Side-chain substitutions in a minibinder against a DUF4384 protein

The surface covered by the binder, on the DUF4384 domain-containing protein of Empedobacter brevis, combined a largely hydrophobic helical stretch near the N terminus with strands and loops bearing aromatic and charged side chains. The binder was a two-helix design of 64 residues. All structures and binding changes were computed, not measured.

Target sequence: MKKFIINSAIFLGNLAAFGQTADTIHLAEINMKPFEKNKMFIENKGRLSQVRVHSASSIATSVLLKKDVLLRGIEFYFGSTDVQLCDEFVSRLLIFDENFLRIIPDNDIYYTIDASLGQKKIFNVEPYNLKLEKNKRYYIGLRFEPSKHCKQFIFQAVNHKNMKTIIDTYISTSTPQNTYNDVGIRYKLYYK

Starting binder and initial lead: MTLEERVRLLTFRYYDEQLKLFLEEVKKAIGGDDPEILKKYAFKFKEAFLENYDEIYEKLKKMQ

Folding the sequences together gives this model.
Amino acid sequence: MKKFIINSAIFLGNLAAFGQTADTIHLAEINMKPFEKNKMFIENKGRLSQVRVHSASSIATSVLLKKDVLLRGIEFYFGSTDVQLCDEFVSRLLIFDENFLRIIPDNDIYYTIDASLGQKKIFNVEPYNLKLEKNKRYYIGLRFEPSKHCKQFIFQAVNHKNMKTIIDTYISTSTPQNTYNDVGIRYKLYYK
Amino acid sequence: MTLEERVRLLTFRYYDEQLKLFLEEVKKAIGGDDPEILKKYAFKFKEAFLENYDEIYEKLKKMQ
């Protein structure tokens, strides 16, 4: 069986070609307007717990709604109880349908999350005009971008039957994912 | 956007592109898409990329 050897040559050999195409990549602004909370929200409930995601990995939790909603915001909660060994992490928002197809663009909108406070973050998704359908399963989460000094990040989670959470290095592709039953990232979904 | 912010984001895009290319090579070599093998190599790729992060970052920065 042939062994795969991963070394610096594999990364450097393609860099020139990527550098040429990088001039055409438009990077979106990472600052969003402050989100105005309202009383119309849905949250998952269950026994509180924690999950961690490693650098350059993704985590996403299933959502099954009882009604059609126009999604305004997604709020996640983070652990502050012990070692978040980083001041911040950079992430991209993930929203998939039940077939793991993105329903927001795979683009360069990056969110910086302050890990030192260990609080919560609301992601404003109003610009995407997302209609989520009753009885259709979606997955919401974050992709944690590569970082040398922020190796992992802790999310507050809830344990309850019929929840599904995916943690994988590569959710945003057709690569098969690890699925964990009966646990979800703790969330609040604001809608209108 | 600062130069440092731009280069950091370009490094993230490079990671995505190279991982996809690497996993396609793994699929060819094993004659399939066994998910446990792909996950193992994806994790190894991530570790190696992070070991080379500074060099990749600096080379991308010089291209800007």

The first mutant combined L to I at position 9 with Y to F at position 14, which, per the model, probably enhanced recognition greatly. In the first helix, I9 kept its packing against target Y110 but lost L27. F14 still lay against target F11, N14, L15 and F18, without tyrosine's hydrogen bonds to the backbone. A plain ring may have suited this greasy patch, although neither substitution was tested alone. This mutant became the current lead.

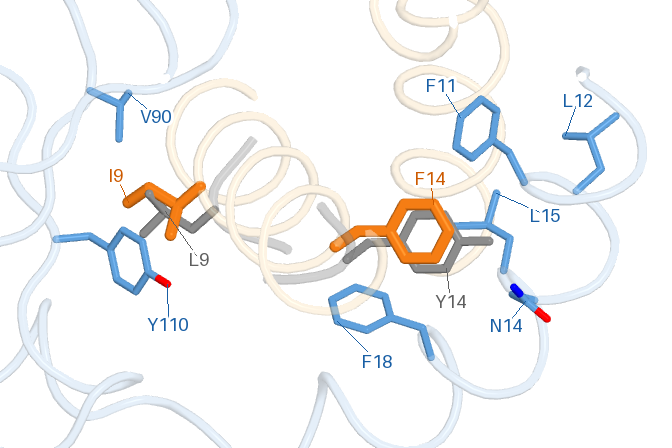
Y to F at position 14 and L to I at position 9 (old side chains gray, new orange), with target F11, L15, F18 and Y110 in blue. Each close-up shows one of several predicted models, with close polar atoms joined by dashes; some don't hold up in repeat predictions, and the text doesn't count them.

With R to K at position 6 and P to K at position 35 installed, the binder was predicted to be about equivalent. R6 had only grazed target A22, and K6 found no steady partner, while position 35 exchanged packing on target Q177 for a hydrogen bond. Neither substitution was kept.

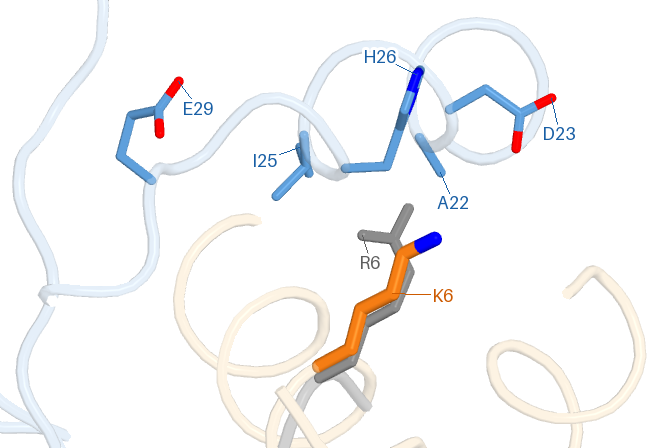
R to K at position 6, near target A22, D23 and I25.

Against the current lead, F to H at position 12 with L to S at position 38 lowered predicted affinity. F12 had nestled among target V90, Y110, R143 and their neighbors; the smaller, more polar histidine lost V90 and R143. S38 gave up leucine's contact with target Y170. Either loss of packing could have been responsible, and both substitutions were dropped.

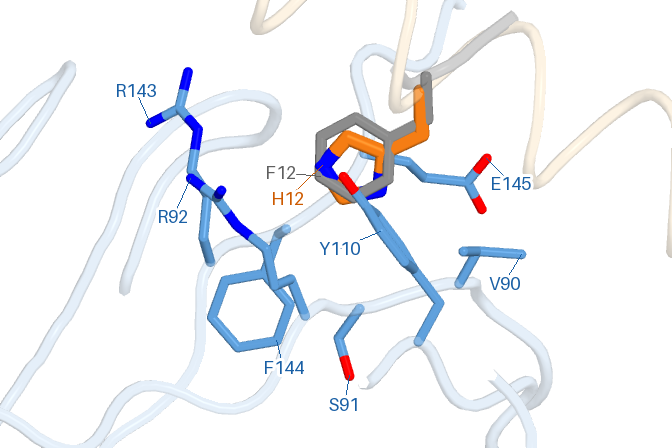
F to H at position 12, among target V90, Y110 and R143.

In the presence of I to W at position 56, modelled binding appeared enhanced. This second-helix isoleucine had touched target F11 and L15, whereas tryptophan reached S8, F11 and L12. Its broad ring plausibly covered the target helix more fully. The substitution joined the current lead.

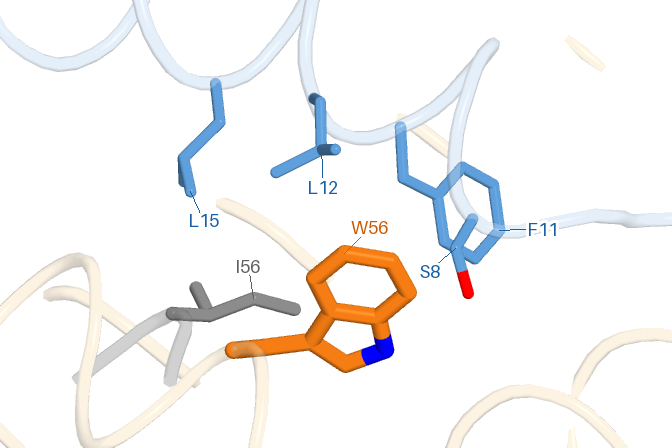
I to W at position 56, beside target S8, F11, L12 and L15.

The mutant bearing E to Y at position 55 underperformed the current lead in the prediction. E55 had brushed target S8 and L12, and tyrosine held no lasting contact. The binder shifted, and its L10 left target F18, suggesting an indirect cost. Glutamate was retained.

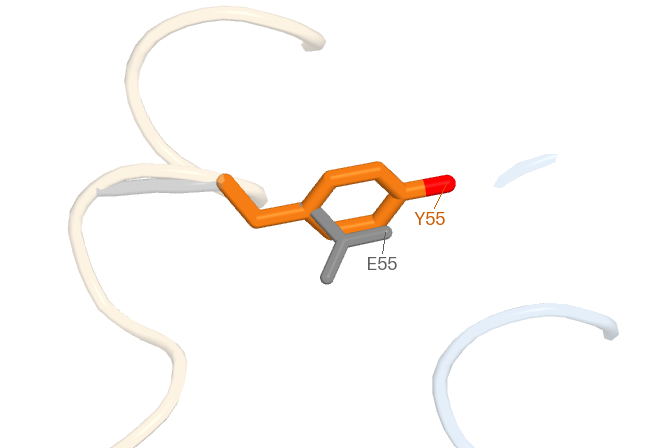
E to Y at position 55, with the old binder laid onto the new pose.

According to the model, E to V at position 25 with E to I at position 55 probably impaired recognition. The glutamates had skimmed the target, E25 at F4 and E55 at S8 and L12, and neither hydrophobic replacement settled against it. Such faint contacts did not explain the decline. The current lead stood.

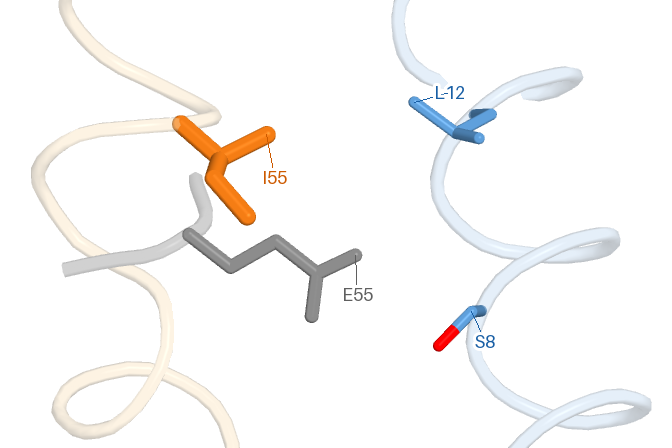
E to I at position 55, near target S8 and L12.

With Y to Q at position 53 and K to D at position 59, the mutant was expected to be a far inferior binder. Q53 traded tyrosine's packing on target P146 and K148 for a hydrogen bond to the P146 backbone. The short D59 lost target L12 and L15, where lysine's long chain had rested. Reduced nonpolar contact was a likely cause, and the pair was discarded.

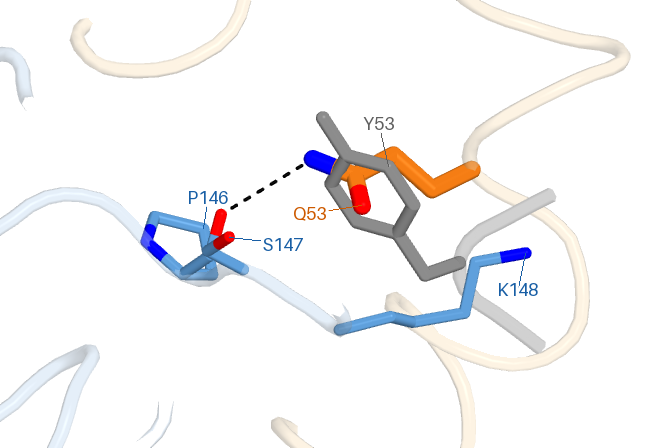
Y to Q at position 53, beside target P146, S147 and K148.

Relative to the current lead, R to P at position 13 sharply lowered computed affinity. Arginine had formed a salt bridge with target D108, hydrogen-bonded to the T21 backbone and leaned on F18 and I25. Proline preserved only the packing and, lacking an amide hydrogen, may also have strained the first helix. Arginine stayed.

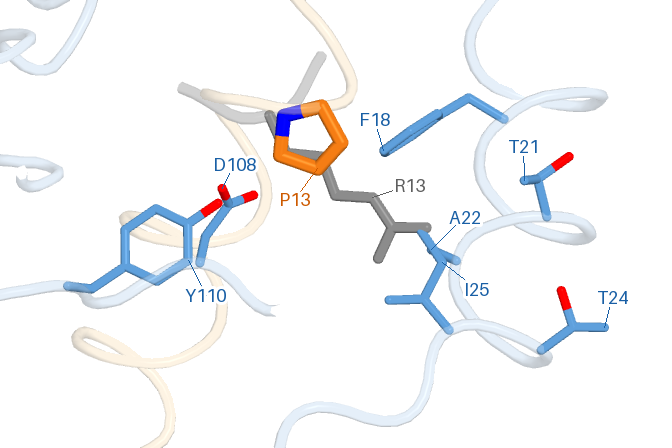
R to P at position 13, near target F18, T21, I25 and D108.

When R to V at position 13 accompanied E to H at position 55, predicted binding appeared diminished. Of arginine's target partners, valine kept only F18, and H55 made no steady contact. Losing the polar bonds probably mattered, but position 55 had also been sensitive on its own. Neither substitution was adopted.

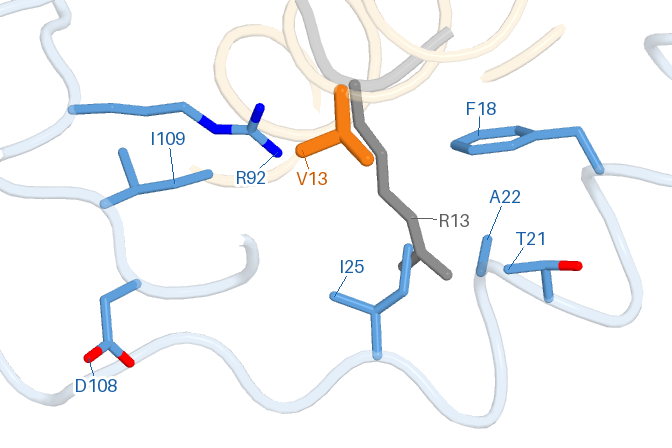
R to V at position 13, near target F18, I25 and D108.

The mutant bearing R to N at position 8 and R to F at position 13 fell far below the current lead in the model. It removed salt bridges from binder R8 to target E88 and E145, and from binder R13 to target D108. These may have anchored the helix, but the mutant could not be placed reliably, so its contacts were unknown. It was set aside.

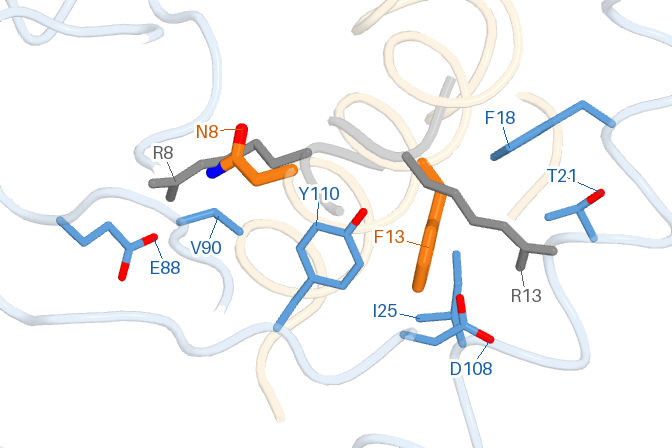
R to F at position 13 and R to N at position 8, with target F18, E88 and D108.

Per the model, I to S at position 9 with F to V at position 12 probably impaired recognition severely. Binder I9 and F12 had together covered target V90 and Y110, which smaller side chains would presumably leave exposed. No trustworthy arrangement of the complex emerged to confirm this, and the current lead remained.

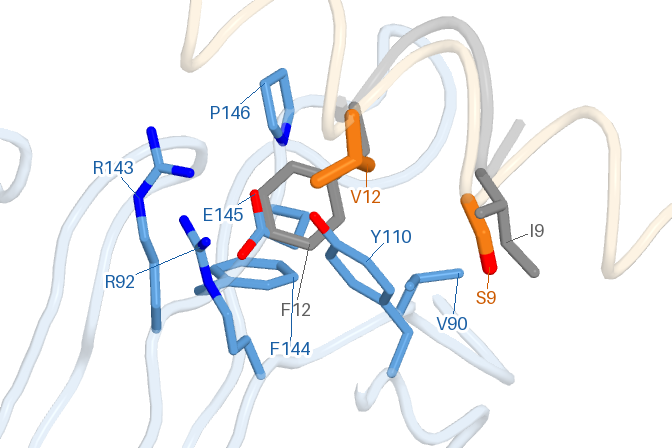
F to V at position 12 and I to S at position 9, with target V90, Y110 and P146.

Installing R to W at position 13 and L to Y at position 19 gave a binder predicted to be much inferior. Tryptophan packed against target F18, T21, I25 and Y110 but forfeited the D108 salt bridge, while Y19, like leucine, rested on target Y170. Added packing apparently could not replace the charge, though Y19 may have contributed. Both were rejected.

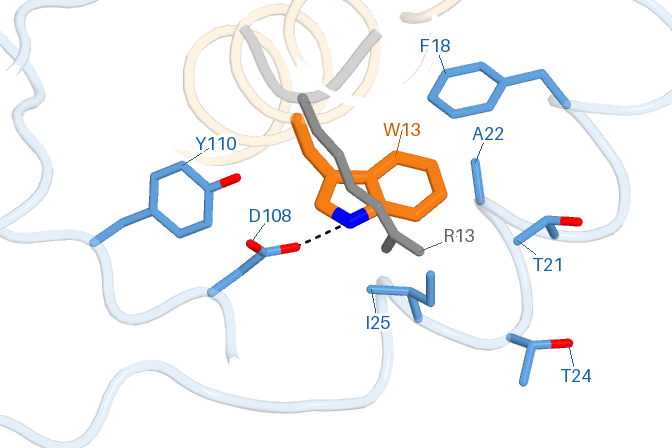
R to W at position 13, among target F18, I25, D108 and Y110.

With the current lead as baseline, E to Q at position 5 and K to E at position 39 raised predicted affinity. The hydrogen bond from position 5 moved from target T112 to E88. Position 39 left target Q177 and N178 to hydrogen-bond with the backbone and side chain of T169, despite the like charge of nearby D168. Elsewhere, binder R6 gained a salt bridge with target D23. The new bonds may have outweighed the repulsion, but the credit could not be divided. Both substitutions entered the current lead.

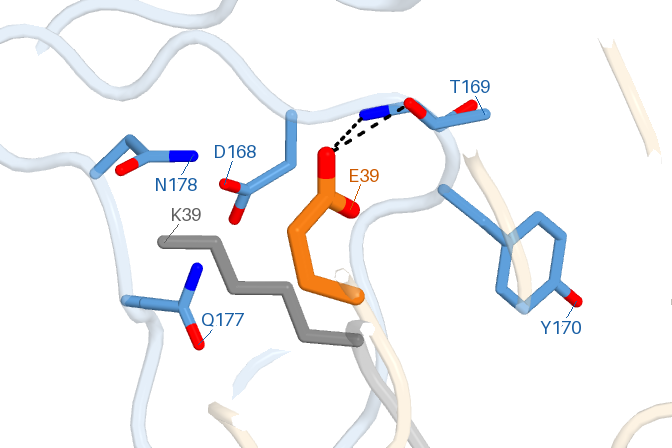
K to E at position 39, near target D168, T169, Q177 and N178.

In the presence of R to L at position 13 and Y to Q at position 15, computed binding appeared greatly diminished. Leucine could not reproduce arginine's bonds to target T21, T24 and D108, and glutamine lacked the ring that had met target A56 and P146. The binder's placement was too uncertain to reveal new contacts, and the mutant was dropped.

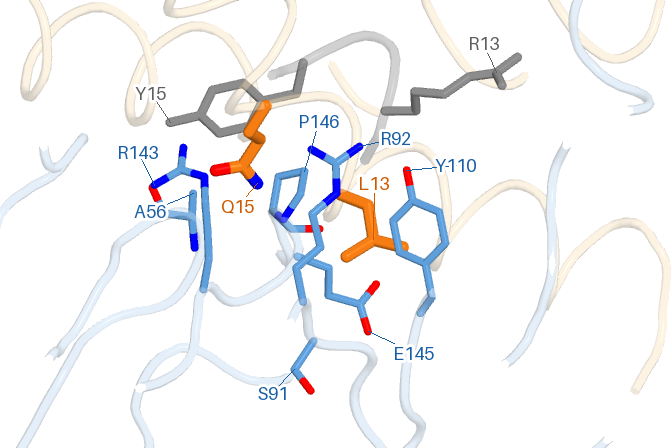
R to L at position 13 and Y to Q at position 15, laid onto the earlier pose near target A56, Y110 and P146.

The mutant bearing R to P at position 13 and E to R at position 39 was predicted to underperform the current lead by a wide margin. R39 exchanged the bonds to target T169 for a salt bridge with D168, while P13 again kept only its packing. Given its earlier effect alone, proline was the likelier cause. Neither was kept.

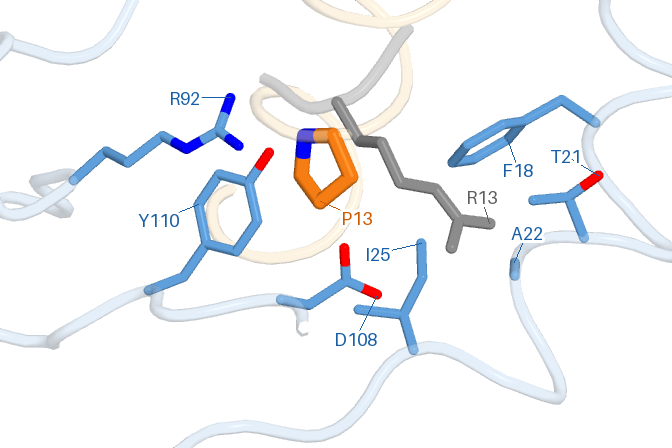
R to P at position 13, beside target F18, I25 and D108.

The best design overall therefore carried Q5, I9, F14, E39 and W56. It ranked far above the start, and its interface was predicted with confidence.

Final sequence: MTLEQRVRILTFRFYDEQLKLFLEEVKKAIGGDDPEILEKYAFKFKEAFLENYDEWYEKLKKMQ

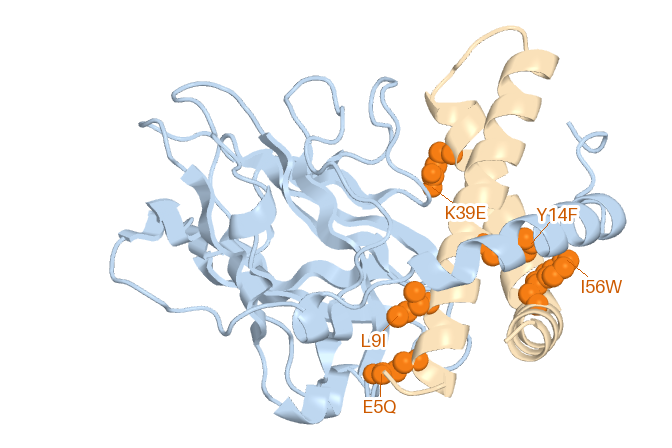
The final complex, with the target pale blue, the binder pale orange and side chains differing from the start as orange spheres.

The predictions favored a first helix that mixed hydrophobic packing with complementary charge: I9 and F12 over target V90 and Y110, F14 against the target's helical patch, and especially R13 reaching target D108. Binder R8 and D16 supplied further salt bridges, although neither was tested alone. On the second helix, they favored tryptophan at position 56 against target F11 and, on evidence from paired substitutions, an aromatic ring at 53, a long side chain at 59, and glutamate at 39 together with the first helix's Q5. They disfavored every mutant that replaced R13 or E55, and those that shrank F12. A new salt bridge or extra packing did not rescue a mutant lacking R13.